# Shaping a minibinder against a nuclear transport factor 2 family protein

The starting design is a 73-residue minibinder that sets a strand and a helix against its target, a nuclear transport factor 2 family protein from Rhodobacterales.

Target: MLAADILQKFVDEMGEAVMRERFDDYRAGVRLPLDILTSVASLTVSTVEDLRGGFDDFTEMLRNRSVTDMIRVVMDAGFESPDCVVGIYETNLLSGDQHVVPPFYSKMWLCRSGDAWQATKIHNTTQDHRWPMLLSRVNPVQWPPKELIQ

Starting design: MTLKYKVKGYTVEVSEDLNFSSVVILGYLYIKYGEDLMPEEVKEMIKKYEEENGLDYEEFKEEAKEQFLLLFL

Predicted starting complex, target first:
């Protein structure tokens, strides 16, 4: 199986877990501690309680914005080792056929756990000291930012 | 070289000085879990954020929440 297929399947399943508000499915795809990075900072989530808190708040936000679909598109992926997939993906948050925010890009590290894959690290993009979702005040990103491409 | 903050079970490391990206993360966490515990340097950077983006504090809180939550995707 190609690394891109592994990552695409993973982000589709995690997106479904989020959209169906199924924390147990979302939790199963995360290996704690989860590291979330930007170019200038890192955040470590160490407990299931904190992961659930973020999940519940996030699913509420999606509901409040009338998000009906979360579509991820893998841009590139590769094996960093036999048990580690690294890739870049685009996230689209839609209300019907309209984006609620401009598409945004992330880099993710998956580690194998038996027959499953779990996220261990996510590197999210920023622009002009702000997160991609606020890019409605600037031009949309057309391709993954260079900060994500090694 | 790094600044390190711990809020509840979260650890946040900032590789250089505080900036708008990191203050969104730290602002949300402190507002949610202990606003009275927020360090003065974080408060100062939030005020800069508000001034440069034309926001008041309530608008900052909503913006920080939304930005932070997208980290979980």
């Amino acid at each position: 199986m190609l690394a891109a297929d592994i990552l695409q399947k993973f982000v589709d399943e995690m997106g479904e877990a989020v959209m169906r508000e199924r924390f147990d499915d979302y939790r199963a795809g995360v290996r704690l501690p989860l590291d979330i990075l930007t170019s200038v900072a890192s955040l470590t989530v160490s407990t299931v309680e904190d992961l659930r808190g973020g999940f519940d708040d996030f699913t509420e936000m999606l509901r409040n914005r009338s998000v009906t679909d979360m579509i991820r598109v893998v841009m590139d992926a590769g094996f960093e080792s036999p048990d580690c997939v690294v890739g870049i993906y685009e996230t689209n948050l839609l209300s019907g056929d309209q984006h609620v925010v401009p598409p945004f890009y992330s880099k993710m590290w998956l580690c194998r756990s038996g027959d499953a894959w779990q996220a261990t690290k996510i590197h999210n993009t920023t622009q002009d000291h702000r997160w991609p979702m606020l890019l409605s005040r600037v031009n949309p990103v057309q391709w993954p930012p260079k900060e994500l491409i090694q | 070289m790094t600044l390190k903050y711990k809020v509840k079970g979260y650890t946040v490391e900032v590789s250089e000085d505080l900036n708008f990206s990191s203050v969104v993360i730290l602002g949300y966490l402190y507002i949610k879990y202990g606003e009275d515990l927020m360090p003065e340097e974080v408060k100062e950077m939030i005020k800069k954020y508000e001034e440069e983006n034309g926001l008041d504090y309530e608008e900052f809180k909503e913006e920080a929440k939304e930005q932070f939550l997208l980290l979980f995707l």

Every structure and binding effect here is computed, not measured.

The binder's second strand pairs with a target strand, the backbones of binder T11, E13 and S15 hydrogen bonding to target T44, S42 and V40. At the end of the third helix, binder residues F68 to L73 meet a largely nonpolar surface that includes target I36, L43, F58, M61 and F104. The first helix rests against target H129 and W131, and salt bridges reach target E49, D50, D57, R65 and R130.

Each trial makes one or two replacements in the current lead, initially the starting design, and is judged against it.

## Trial 1

What happens with E13->V/L71->I, in the second strand and third helix?

Prediction: The score is about level, so neither replacement is kept. Binder V13 retains the backbone bond to target S42, which needs no particular side chain. Like leucine, I71 touches target I36 and W131 and bonds to N124.

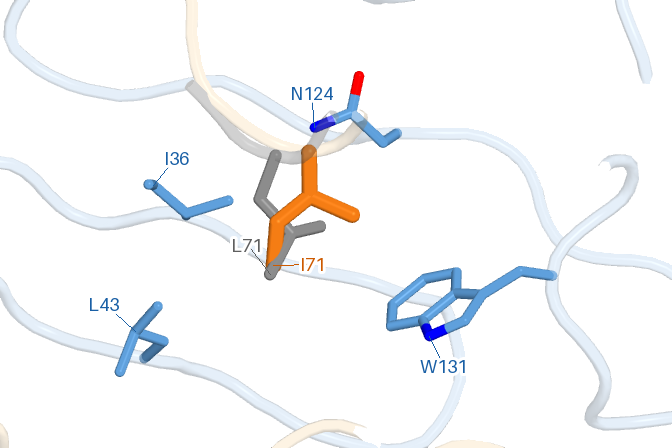
L71->I, with the old side chain gray, the new one orange, and target I36, L43, N124 and W131 blue. Dashes in these pictures mark polar contacts in a single prediction; the description keeps to bonds found in a majority of the models.

## Trial 2

Does F68->W, a larger ring in the third helix, make a difference?

Prediction: Little change is expected, and F68 stays. Either ring lies against target L43, and the larger one finds no additional partner.

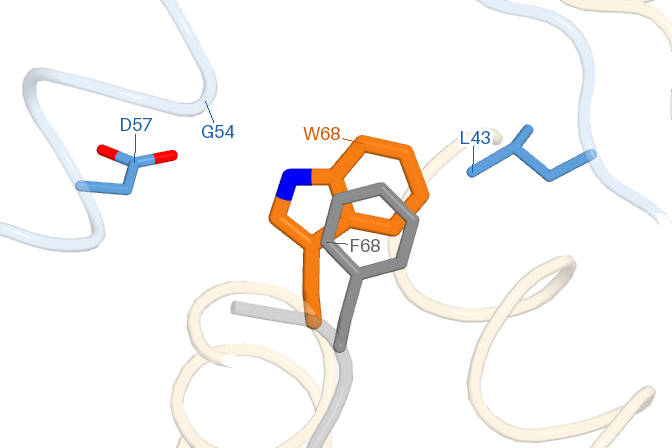
F68->W beside target L43, G54 and D57.

## Trial 3

What does shortening a third-helix acid with E63->D do?

Prediction: The two designs are roughly tied, and E63 remains. Aspartate loses the salt bridge to target R130 and only grazes L134, suggesting that this bridge contributes little.

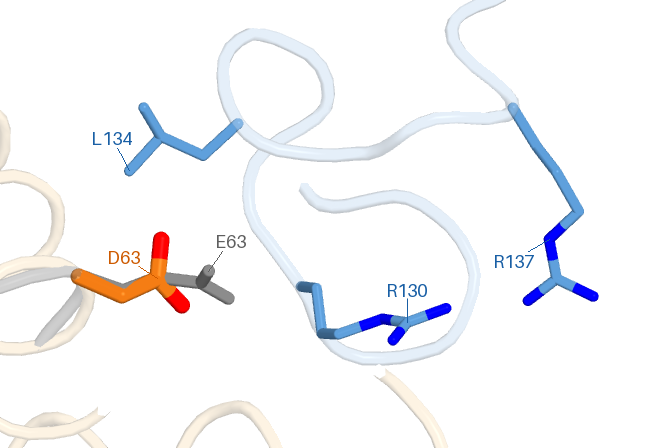
E63->D with target R130, L134 and R137.

## Trial 4

How does the design respond to E66->R, a charge reversal in the third helix?

Prediction: It scores much as before, and the current lead stands. A salt bridge to target R65 gives way to two neighboring positive charges, while contact with target M61 persists. New packing by binder L73 may offset any cost.

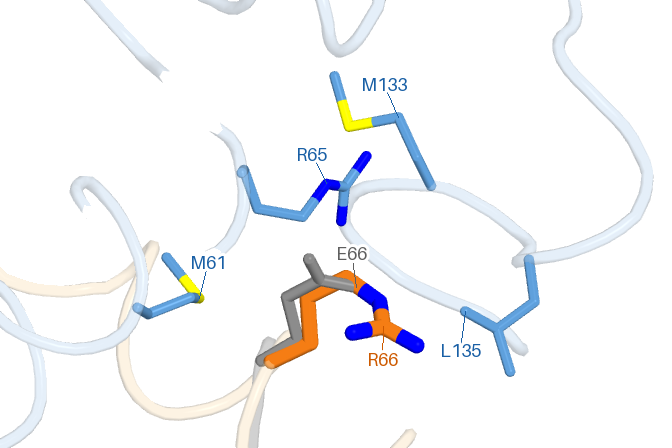
E66->R near target M61, R65, M133 and L135.

## Trial 5

What follows from N19->P/L73->Q, in the loop before the first helix and at the chain's end?

Prediction: The pair is expected to help, and this design becomes the current lead. Binder P19 still touches target V40 and may stiffen its loop. Q73 keeps leucine's packing against target F58, M70 and F104, and now hydrogen bonds to target R72 through its side chain. An amide plausibly suits this partly polar site, though the trial cannot divide the credit.

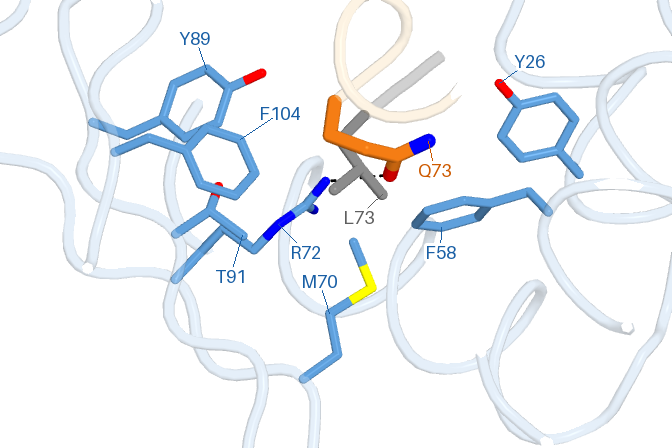
L73->Q among target F58, M70, R72, Y89 and F104.

## Trial 6

How does Y10->E/F72->Y, in the second strand and third helix, fare?

Prediction: It is far inferior by the score and is dropped. In the current lead, binder Y10 lies against target L43, V45 and D50, and F72 against target L34, I36 and V45. The variant cannot be placed reliably, so its contacts are unknown. An acid near target D50 and a hydroxyl among nonpolar residues could each be costly.

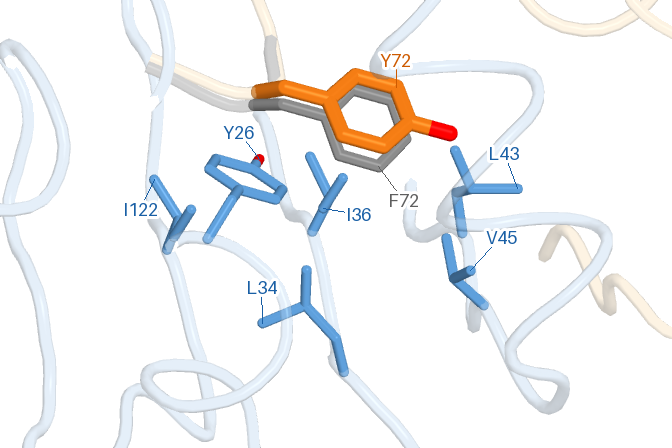
F72->Y with target Y26, L34, I36 and V45.

## Trial 7

What comes of K8->R/F72->M, in the loop before the second strand and in the third helix?

Prediction: This design is superior by the score, and both replacements carry forward. Binder R8 preserves the salt bridge to target D50. M72 touches target I36 and L43, where phenylalanine touches L34, I36 and V45, and binder F20 gains contacts with target D128 and H129. Flexible methionine may fit more easily, but either replacement could be responsible.

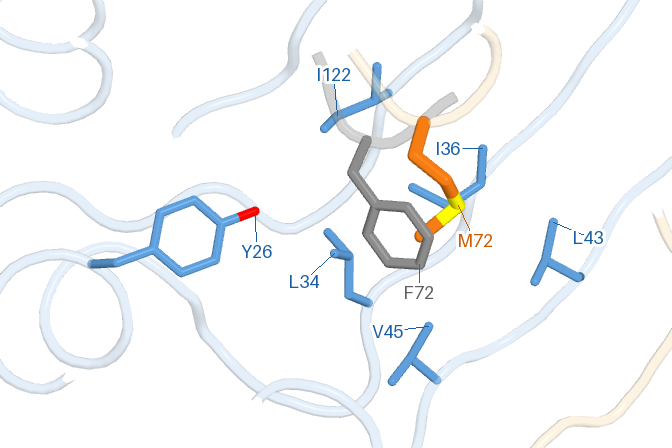
F72->M beside target L34, I36, L43 and V45.

## Trial 8

What is the effect of Y28->L/L71->I, in the first and third helices?

Prediction: The pair is expected to hurt badly and is discarded. Binder L28 cannot make tyrosine's hydrogen bond to target D57. I71 touches target T38 and W131 but loses the backbone bond to N124. Its tolerance in trial 1 casts suspicion on Y28->L, although the N124 bond survives in that trial, so both losses may matter here.

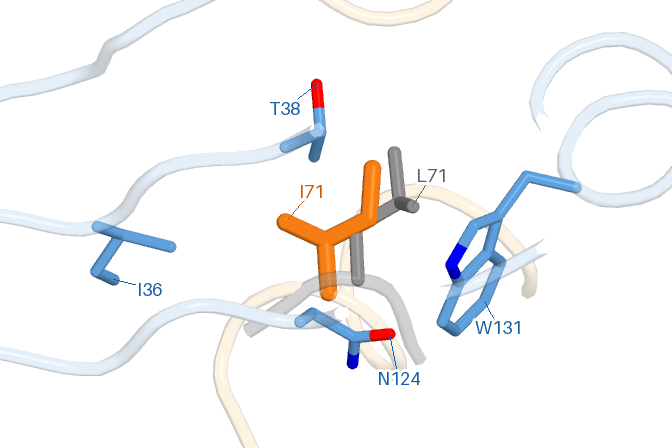
L71->I near target I36, T38, N124 and W131.

## Trial 9

Where does Y49->F/L70->F, in the second and third helices, leave the design?

Prediction: The score rates it inferior, so the current lead holds. Without its hydroxyl, binder residue 49 loses a hydrogen bond to target R130. F70 keeps target M61 and F104 as neighbors but trades W131 for L93 and V101. Either the missing bond or the bulkier ring could explain the decline.

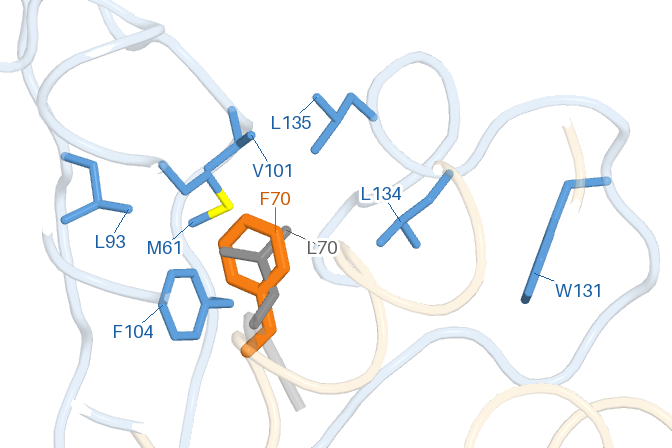
L70->F among target M61, L93, V101, F104 and W131.

## Trial 10

What if Q73->Y puts a ring at the binder's end?

Prediction: Tyrosine is expected to hurt, and Q73 stays. The ring lies against target Y26, G54 and F58 and bonds to the F55 backbone. That apparently fails to repay the loss of glutamine's contact with target F104, its side-chain bond to R72 and its backbone bond to Y89.

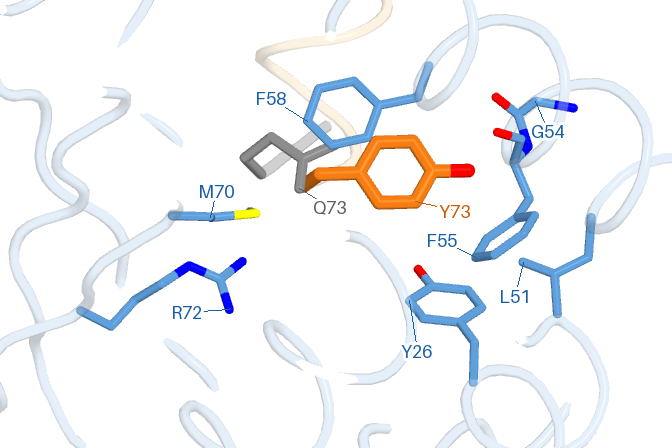
Q73->Y with target Y26, G54, F55, F58 and R72.

## Trial 11

How does Q73->L, a return to the starting residue, compare?

Prediction: Leucine is inferior by the score and is not kept. It now settles among target M14, Y26, M108, A119 and I122, leaving F58 and F104, and only its backbone bonds to target R72. This lone reversal shows a preference for glutamine in the current lead, possibly because the amide holds the chain's end in place.

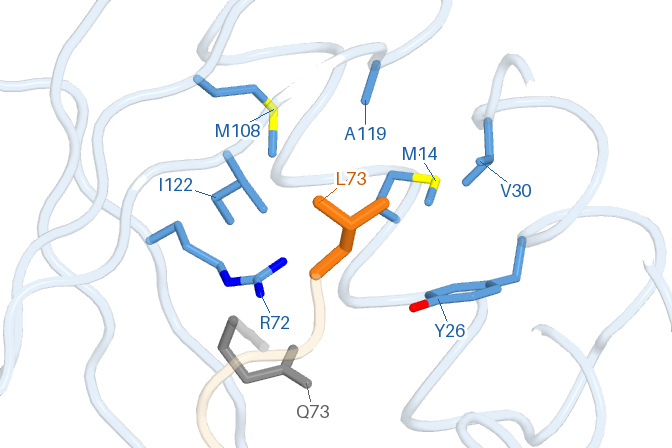
Q73->L among target M14, Y26, R72, M108 and I122.

## Trial 12

What do two conservative replacements, E13->D/L70->I, bring?

Prediction: Together they are expected to hurt, and both are set aside. Binder D13 keeps the backbone bond to target S42. I70 exchanges target M61 for M133, while binder L71 loses target W131. Aspartate generally suits strands poorly, and isoleucine suits helices less well than leucine, so either may contribute.

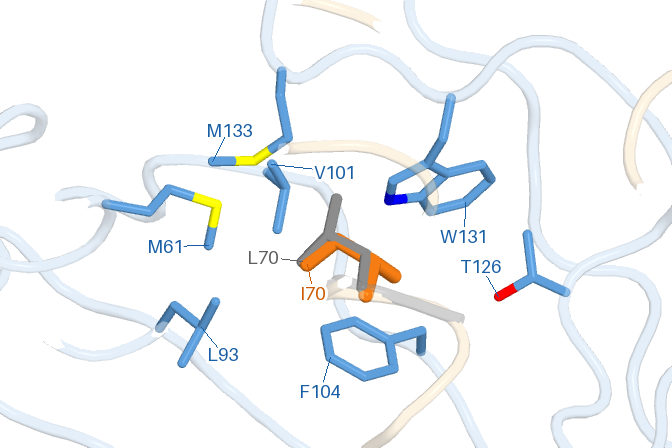
L70->I beside target M61, F104, W131 and M133.

## Trial 13

How does the third helix take Q67->A/L70->E?

Prediction: The result is far inferior by the score, leaving the current lead in place. Binder A67 still touches target W131 but loses the hydrogen bond to its backbone and the contact with R130. E70 bonds to the backbone of target M133, giving up M61, W131 and N124. A charge on this nonpolar surface is a likely cost, though it is not tested alone.

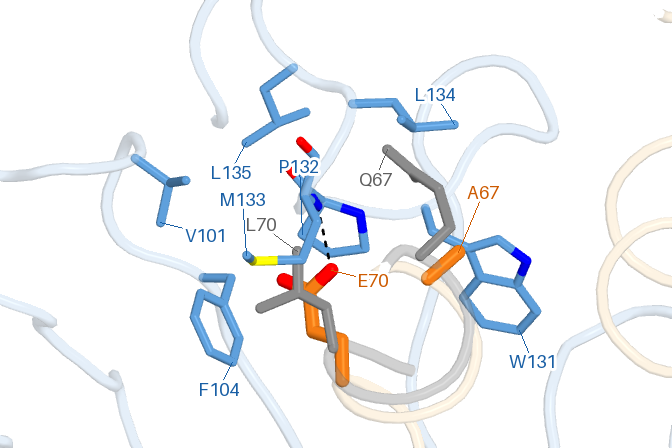
Q67->A/L70->E with target F104, W131, P132 and M133.

## Trial 14

What does Q73->W do at the chain's end?

Prediction: It is expected to hurt greatly, so glutamine remains. Tryptophan reaches target M14, Y26, M70 and R72, with backbone bonds to Y89 and S106. Like tyrosine and leucine, it lacks glutamine's side-chain bond to target R72, and added bulk seems a poor substitute.

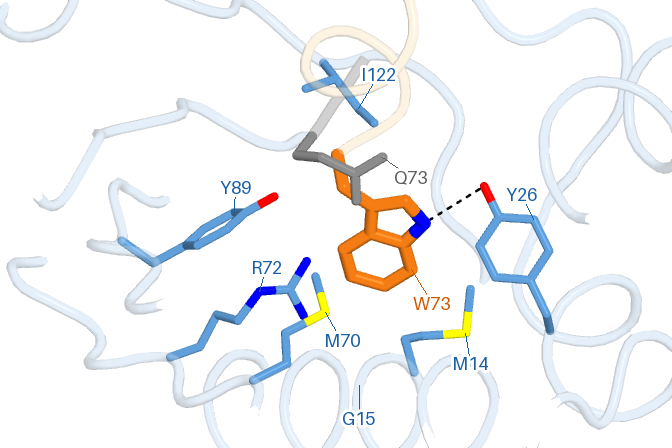
Q73->W near target M14, Y26, M70, R72 and Y89.

## Trial 15

What happens when M72->Y is made alone in the third helix?

Prediction: By the score, tyrosine is far inferior, and M72 stays. The ring keeps target I36 and trades L43 for V45 and L51. Phenylalanine reaches similar residues in earlier designs, so the hydroxyl may be the difficulty in this nonpolar patch. The same could contribute to the outcome of trial 6.

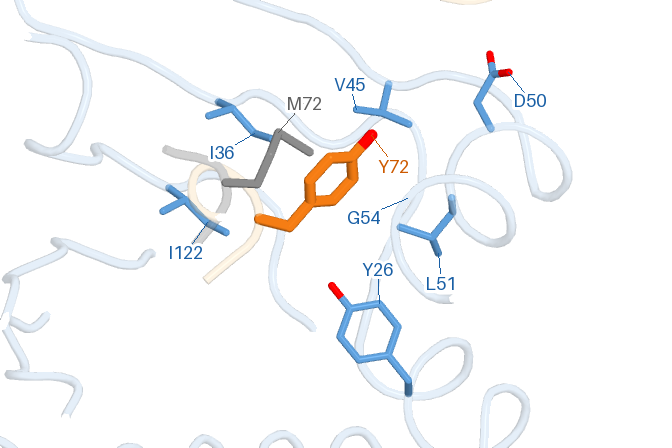
M72->Y beside target Y26, I36, V45 and L51.

## Trial 16

Do the charge changes K32->E/E66->Q, in the first and third helices, matter?

Prediction: The score hardly moves, and neither is adopted. Salt bridges to target D57 and R65 both vanish, and binder E32 sits near the like-charged D57. Q66 lies against target M61, P132 and M133. These bridges appear dispensable, unless the new packing compensates.

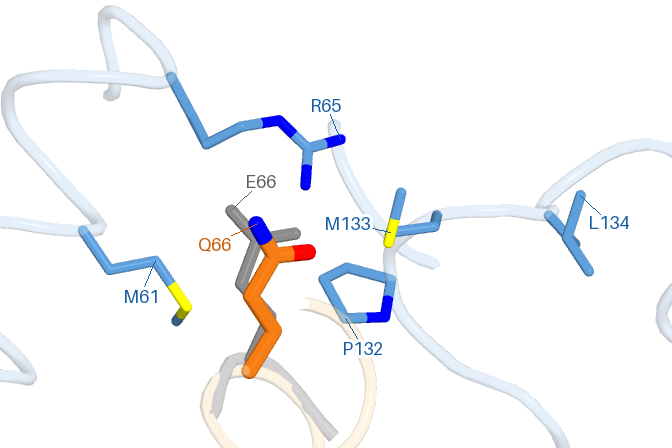
E66->Q with target M61, R65, P132 and M133.

## Trial 17

What does lengthening a second-strand side chain with V12->M do?

Prediction: No appreciable effect is expected, and V12 is retained. Valine only brushes target S42 and L43, whereas methionine rests against L43. The added contact seems to count for little.

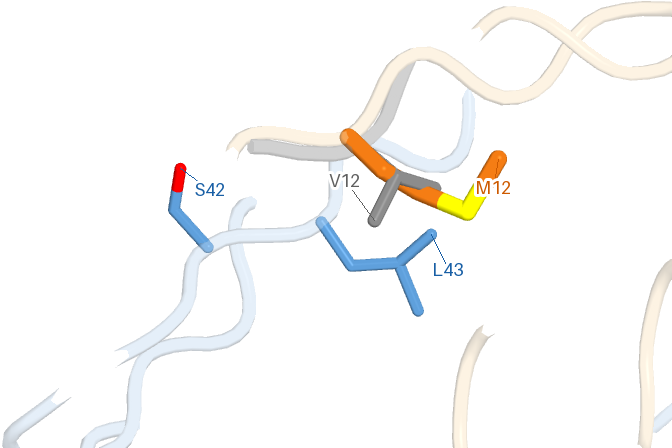
V12->M next to target S42 and L43.

## Trial 18

How does S21->V, early in the first helix, turn out?

Prediction: Valine is expected to help and joins the current lead. Serine hydrogen bonds to target T38 and D128. Valine instead nestles against target H129 and W131, and its backbone bonds to that of H129. A small nonpolar group probably suits these rings better. Binder F20 loses its contacts with target D128 and H129, as in several inferior variants, so that loss alone is unlikely to explain them.

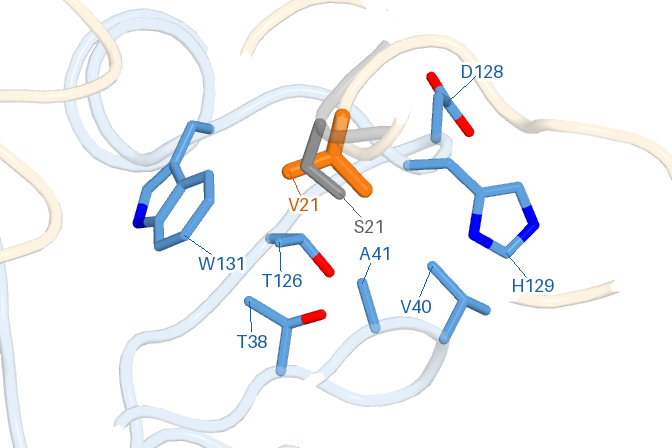
S21->V among target T38, D128, H129 and W131.

## Trial 19

What results from T2->I/F20->D, in the first strand and first helix?

Prediction: The variant is inferior by the score and is not carried forward. Binder residue 2 has no lasting target contact in either form. F20 lies against target R130, while D20 only skims D128, H129 and R130. Lost ring packing is a plausible cause, but an effect of I2 on the binder's fold cannot be excluded.

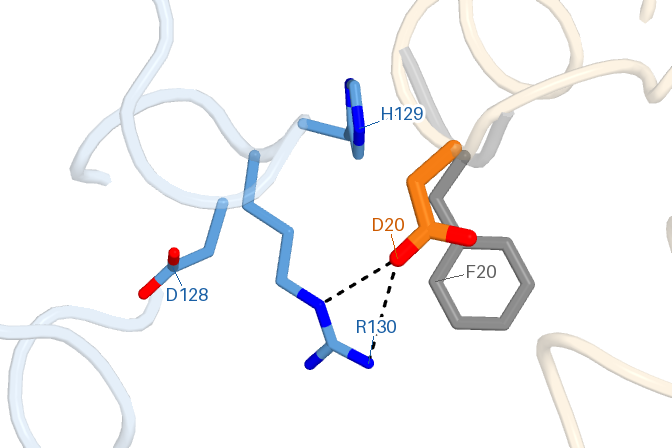
F20->D near target D128, H129 and R130.

## What this target wants from a binder

The best design comes from trial 18. It carries K8->R/N19->P/S21->V/F72->M/L73->Q and is far superior to the start by the score.

Final design: MTLKYKVRGYTVEVSEDLPFVSVVILGYLYIKYGEDLMPEEVKEMIKKYEEENGLDYEEFKEEAKEQFLLLMQ

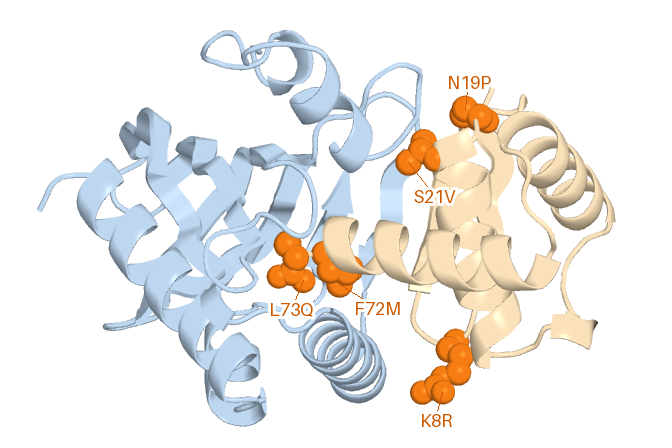
The final complex, with the target pale blue, the binder pale orange and side chains that differ from the start as orange spheres.

The predictions favor a binder that pairs its strand with target V40 to T44 and presents nonpolar side chains from the end of its third helix. In the confidently modelled final complex, binder L69 and L70 cover target F58, M61 and F104, while L71 and M72 cover target I36, V45 and W131. At binder position 73 the preference is for glutamine, which can both pack and hydrogen bond, although its modelled bond to target R72 runs through the backbone in the final design.

At binder position 21, the predictions favor small, nonpolar valine against target H129 and W131. Binder R8, P19 and M72 belong to favorable pairs, so their separate gains are uncertain. Paired trials also support keeping binder Y10, F20, Y28 and L70.

The predictions argue most clearly against tyrosine at binder position 72 and against leucine, tyrosine or especially tryptophan at 73. Acids at binder packing positions 10, 20 and 70 also look unfavorable. The salt bridges from binder positions 32, 63 and 66 appear to matter little for predicted binding, which seems to depend more on side chains of the right shape and polarity.